Scientist: The target is acyl carrier protein from Hymenobacter: MLATPSLPSGDLTRHVKHLIRRRKGVPLNRLRPTADLQAELGFDTLDLVDIILELEQHYRLTIPDEVPLRTINDFVQFLSRQQSNGSSARAA
The starting minibinder is: MSPMAMRMVGKYQRIFAMFAAEQAELIERLEREQGELAEAAKRYYEEMRRKFEARIEEVIEEARQ

Colleague: All structures and outcomes here are computed, not measured, with each effect judged by comparing predicted interfaces.

Scientist: What does R14W+M48S do? Binder R14 forms a salt bridge with target D65, and binder M48 lies against target D44, T45 and L46.

Colleague: It ranks far worse, so the starting sequence remains the working design. No reliable binding position emerges. Losing either the charge pair or methionine's packing could be responsible.

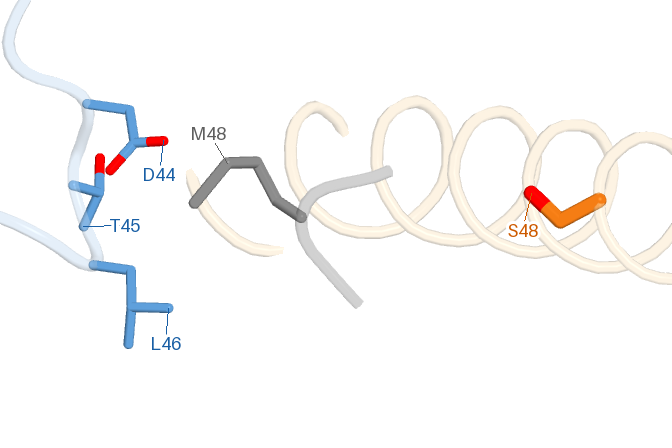
Binder M48S overlaid on the earlier pose near target D44, T45 and L46, with the old side chain gray, the new orange and target residues blue. These views use one predicted model apiece and draw its polar contacts as dashes; the text follows the consensus of the predictions, so the two can differ.

Scientist: And R7Y+A21R? Neither original residue keeps a contact with the target.

Colleague: The pair is predicted to strengthen binding and enters the working design. Y7 rests against target L53 and E56, hydrogen bonding to E56, while R21 makes no lasting contact. That suggests the tyrosine extends the interface, though neither change is isolated.

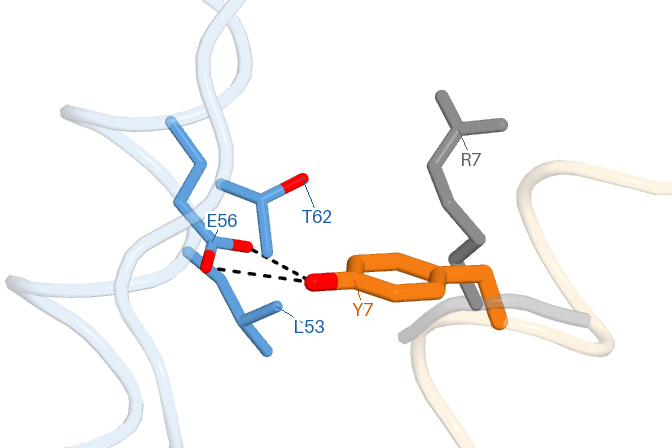
Binder R7Y with target L53, E56 and T62.

Scientist: What about I15Y+E36D? I15 touches target V49 and D65, while E36 has no regular partner.

Colleague: This ranks better, and both changes are kept. Y15 additionally reaches target T45 and I52 and hydrogen bonds to the D65 backbone, although binder M18 loses target D65 and binder M48 loses target T45. The ring's reach may help, but D36, despite lacking contacts, could also contribute.

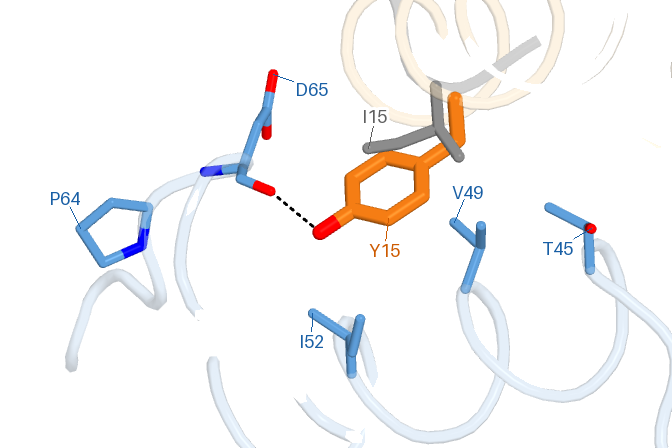
Binder I15Y with target T45, V49, I52 and D65.

Scientist: G35P replaces a glycine in the binder's second helix with no persistent target contact. What happens?

Colleague: The variant is a far better predicted binder and becomes the working design. P35 doesn't engage the target either, so contacts don't explain the gain. Proline restricts the backbone where glycine is flexible, perhaps steadying the arrangement of the helices.

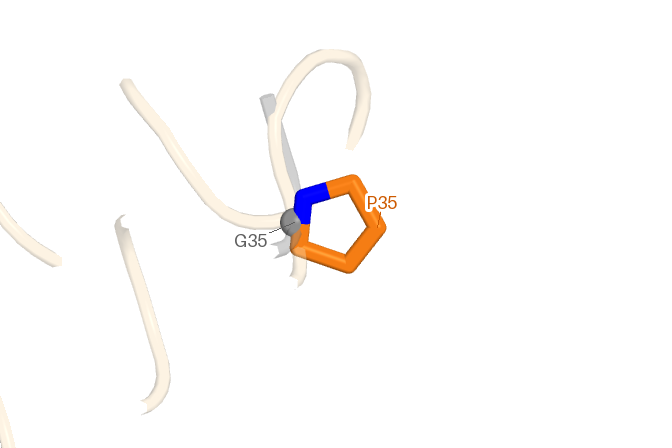
The binder's G35P change.

Scientist: How does M8F fare? The methionine leans on target L53.

Colleague: Its rank is essentially unchanged, so M8 stays. F8 touches target Q57 as well as L53, but the extra surface apparently adds little.

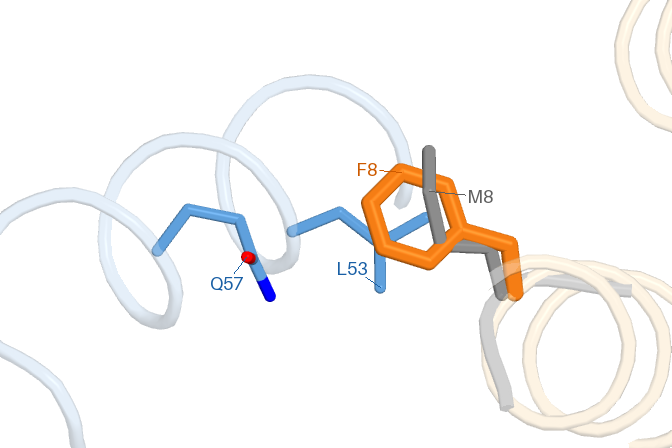
Binder M8F with target L53 and Q57.

Scientist: Take Y12F+F19I. Y12 covers target L46, V49 and L53 and hydrogen bonds to D50, while F19 meets target T45.

Colleague: That is predicted to weaken binding and is dropped. F12 keeps the hydrophobic contacts and I19 still meets target T45, but the D50 hydrogen bond disappears, and binder M48 and K51 lose target L46. The missing hydroxyl is a plausible cause, as is the smaller side chain at 19.

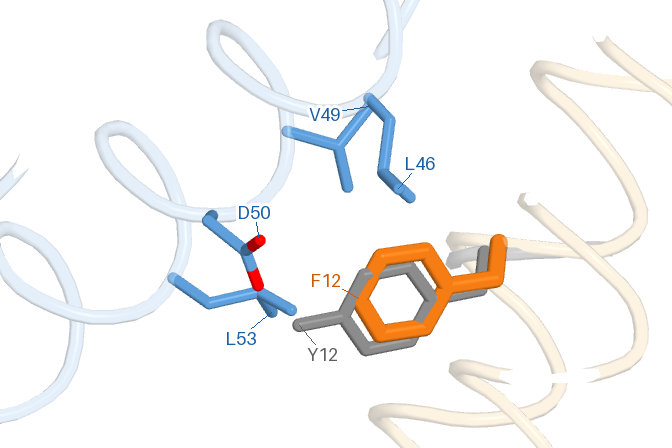
Binder Y12F with target L46, V49, D50 and L53.

Scientist: What if Y15I restores the isoleucine? Y15 currently touches target T45, V49, I52 and D65.

Colleague: It ranks about the same, and Y15 stays. I15 reaches only target V49 and D65, so the ring's additional contacts seem dispensable in this background.

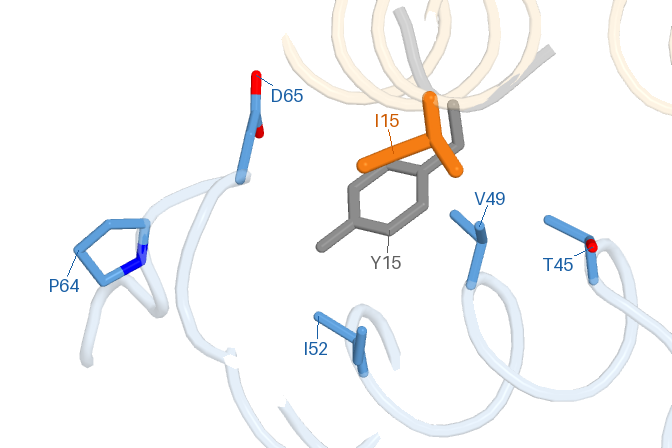
Binder Y15I with target T45, V49, I52 and D65.

Scientist: And Y15F, removing just the hydroxyl among those same neighbors?

Colleague: Predicted binding holds level, leaving the working design as it is. F15 keeps the tyrosine's partners, though binder F52 loses target V49. The hydroxyl appears unnecessary here.

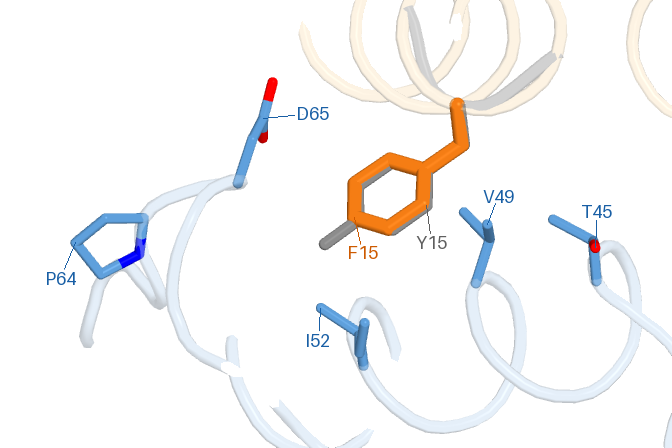
Binder Y15F with target T45, V49, I52 and D65.

Scientist: Y15I+R21E removes that ring and reverses the charge at a position without steady target contact. What results?

Colleague: There is no appreciable shift in rank, and neither change is kept. I15 again touches target V49 and D65, while binder M4 picks up target Q57 and binder M18 target D65. Since Y15I alone is neutral, the charge at 21 probably matters little.

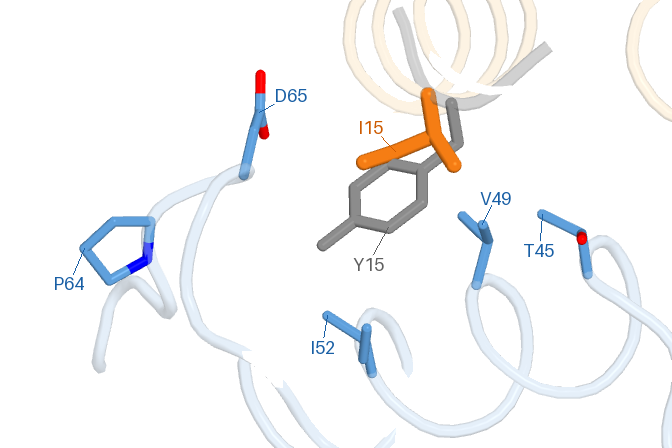
Binder Y15I, from Y15I+R21E, with target T45, V49, I52 and D65.

Scientist: What about Y15K, putting a positive charge where the ring meets target T45, V49, I52 and D65?

Colleague: It is a comparable predicted binder, so Y15 remains. K15 lies along target V49 and D65, hydrogen bonding to the D65 backbone without forming a salt bridge. Its carbon chain may supply what packing this position needs.

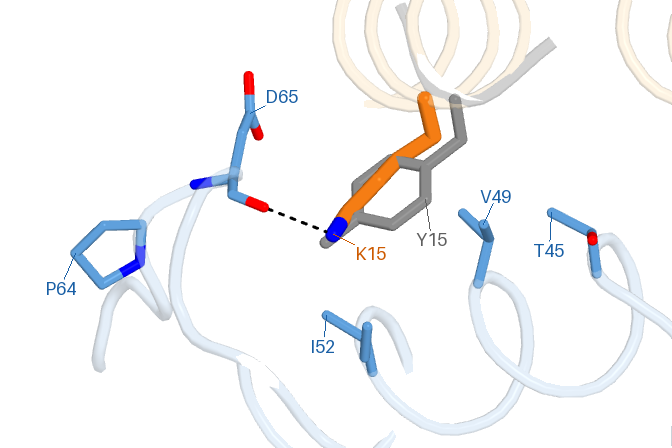
Binder Y15K with target T45, V49, I52 and D65.

Scientist: And Y12K? That tyrosine spans target L46, V49 and L53 and bonds to D50.

Colleague: This variant is predicted to bind more weakly and is set aside. K12 forms a salt bridge with target D50 and retains V49 and L53, but both it and binder M48 lose target L46. A charge pair apparently cannot replace the ring's hydrophobic coverage.

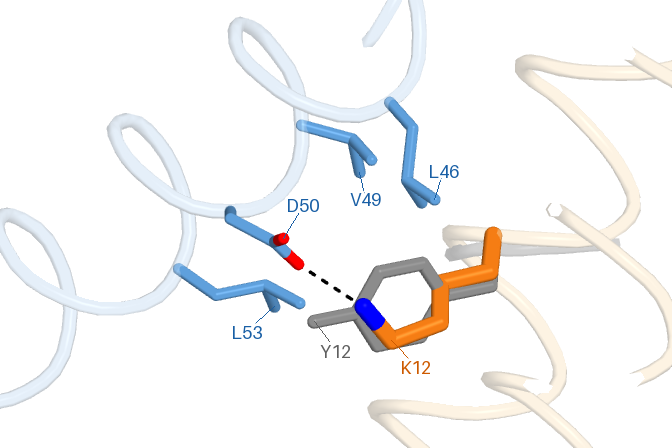
Binder Y12K with target L46, V49, D50 and L53.

Scientist: Consider F52I+R55F. F52 sits against target T45, L46 and V49. R55 touches target L46 and pairs with D50, but lies near the target's similarly charged R23.

Colleague: It ranks far worse and is discarded. The binder cannot be placed with confidence, so new contacts are unknown. Losing the ring at 52, the salt bridge, or both may outweigh any relief from repulsion.

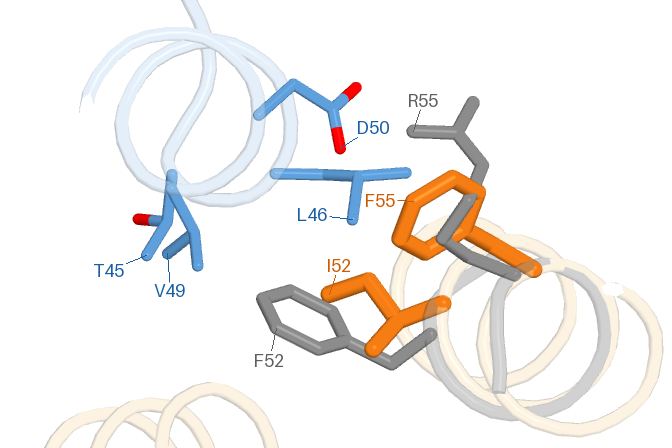
Binder F52I+R55F overlaid on the earlier pose, with target T45, L46, V49 and D50.

Scientist: How does F52N+R55M do, starting from those same contacts?

Colleague: It is a much poorer predicted binder, so F52 and R55 stay. N52 only grazes target T45, and M55 keeps target L46 without the D50 salt bridge. Binder M48 and K51 also lose L46. Small, polar asparagine probably covers this hydrophobic patch badly, though the lost charge may matter too.

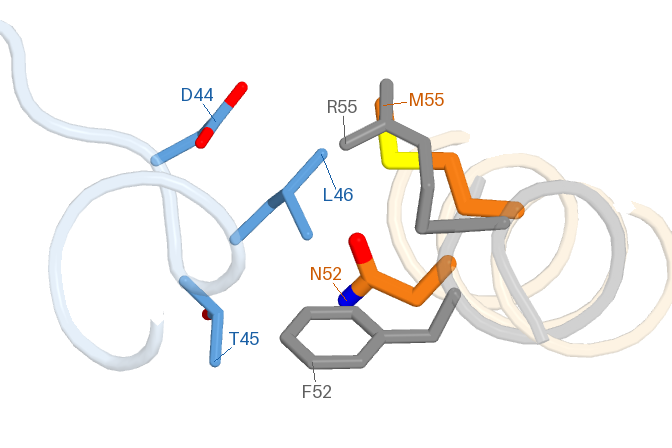
Binder F52N+R55M with target D44, T45 and L46, the old binder overlaid on the new pose.

Scientist: What does M48Y do alone? The methionine now contacts target D44 and L46.

Colleague: It is predicted to weaken binding greatly and is not kept. Y48 hydrogen bonds to target D44 but loses L46. Binder K51 also loses L46, and binder F52 loses target V49. The rigid, bulky ring seems to disrupt packing that flexible methionine allows.

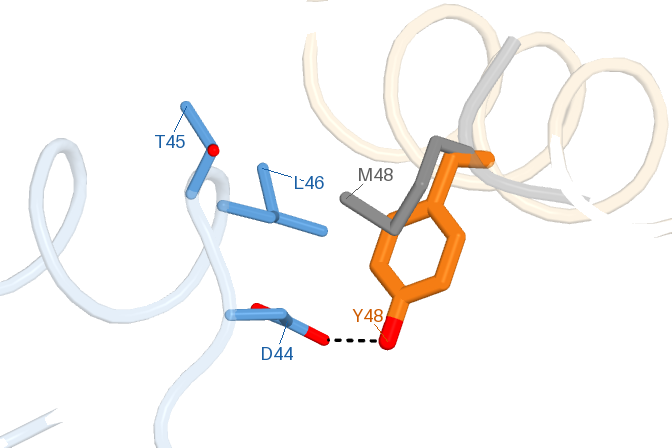
Binder M48Y with target D44, T45 and L46.

Scientist: And Y15H+R55Y? Y15 touches target T45, V49, I52 and D65, and R55 engages target L46 and D50.

Colleague: The pair ranks worse, and the working design stands. H15 touches target V49 and hydrogen bonds to D65. Y55 keeps target L46 but trades the D50 salt bridge for a hydrogen bond, while binder M48 and F52 lose some packing. Given the tolerance at 15, losing arginine is the likelier cause.

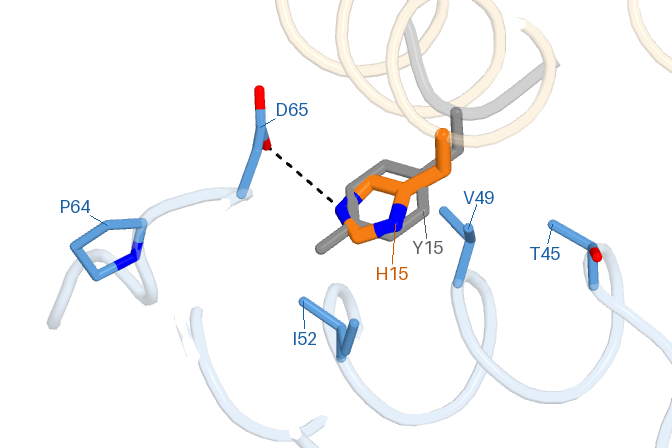
Binder Y15H with target T45, V49, I52 and D65.

Scientist: What about Y12L+R55S? Both original residues contact target L46 and D50, and Y12 also covers V49 and L53.

Colleague: A far poorer predicted binder results, and neither change is adopted. No dependable docking arrangement appears. Shortening both side chains presumably sacrifices packing along with the bonds to target D50.

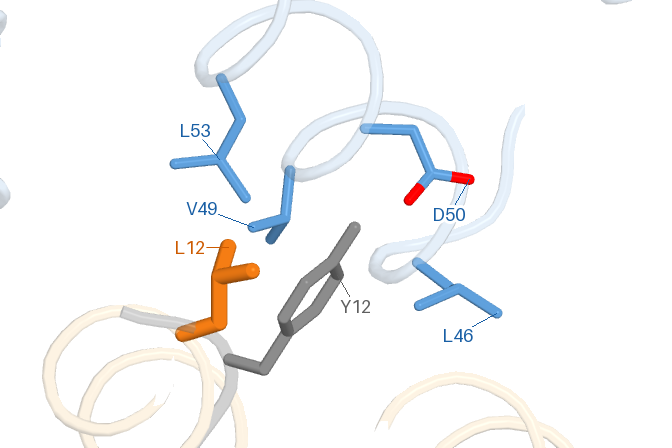
Binder Y12L overlaid on the earlier pose, with target L46, V49, D50 and L53.

Scientist: How does M8Q+Y12W fare? M8 touches target L53, part of the patch Y12 covers while bonding to target D50.

Colleague: It is predicted to bind more weakly and is left behind. Q8 still meets target L53, and W12 covers the patch without the D50 hydrogen bond. Binder Y7 loses target L53, and binder F52 loses target V49. Tryptophan's bulk or missing hydroxyl may be responsible, but so may glutamine's polarity.

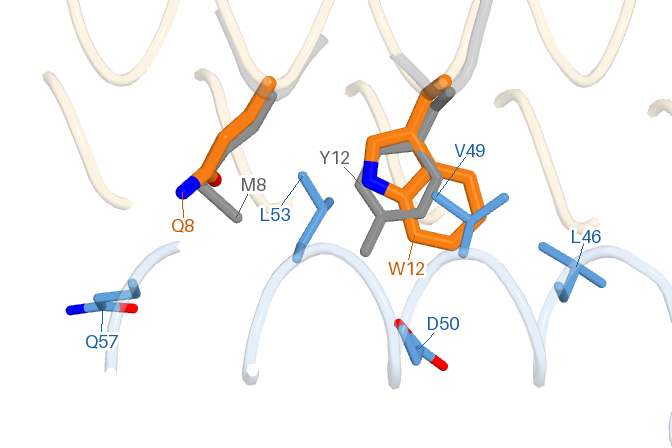
Binder M8Q+Y12W with target L46, V49, D50, L53 and Q57.

Scientist: Which design comes out best overall?

Colleague: The one carrying R7Y+I15Y+A21R+G35P+E36D, which ranks far better than the start and has a confidently predicted interface: MSPMAMYMVGKYQRYFAMFAREQAELIERLEREQPDLAEAAKRYYEEMRRKFEARIEEVIEEARQ

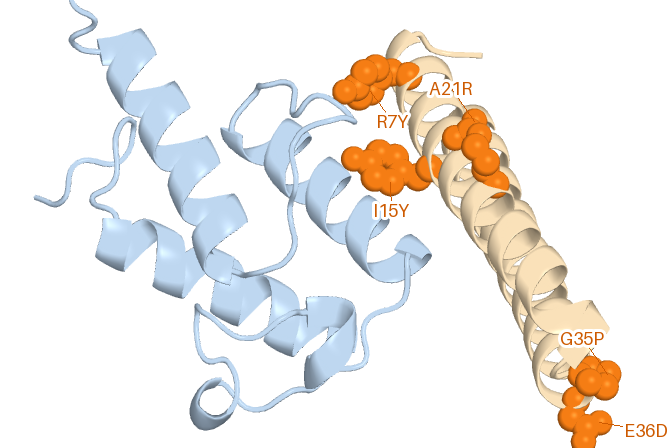
The final complex, with the target pale blue, the binder pale orange and side chains differing from the start as orange spheres.

Scientist: So what does this target want from a binder?

Colleague: The predictions favor covering the target's hydrophobic L46, V49 and L53 while pairing with the surrounding acidic residues. On the binder, that means tyrosine at 12, combining a ring with a hydrogen bond to target D50, and flexible methionine at 48. Phenylalanine at 52, arginine at 55 and tyrosine at 7 also look favorable, though only paired changes support them.

The modelled salt bridges also link binder K11 to target E56 and D65, binder R14 to D65, and binder K51 to target D44, but none is tested alone. Proline at binder position 35 is strongly favored without directly engaging the target. Position 15 accepts tyrosine, phenylalanine, isoleucine or lysine, and 8 accepts methionine or phenylalanine.

The predictions argue against tyrosine at 48, lysine at 12, and combinations that remove the binder's Y12, F52 or R55. A new polar bond appears to be a poor trade when it costs packing against target L46.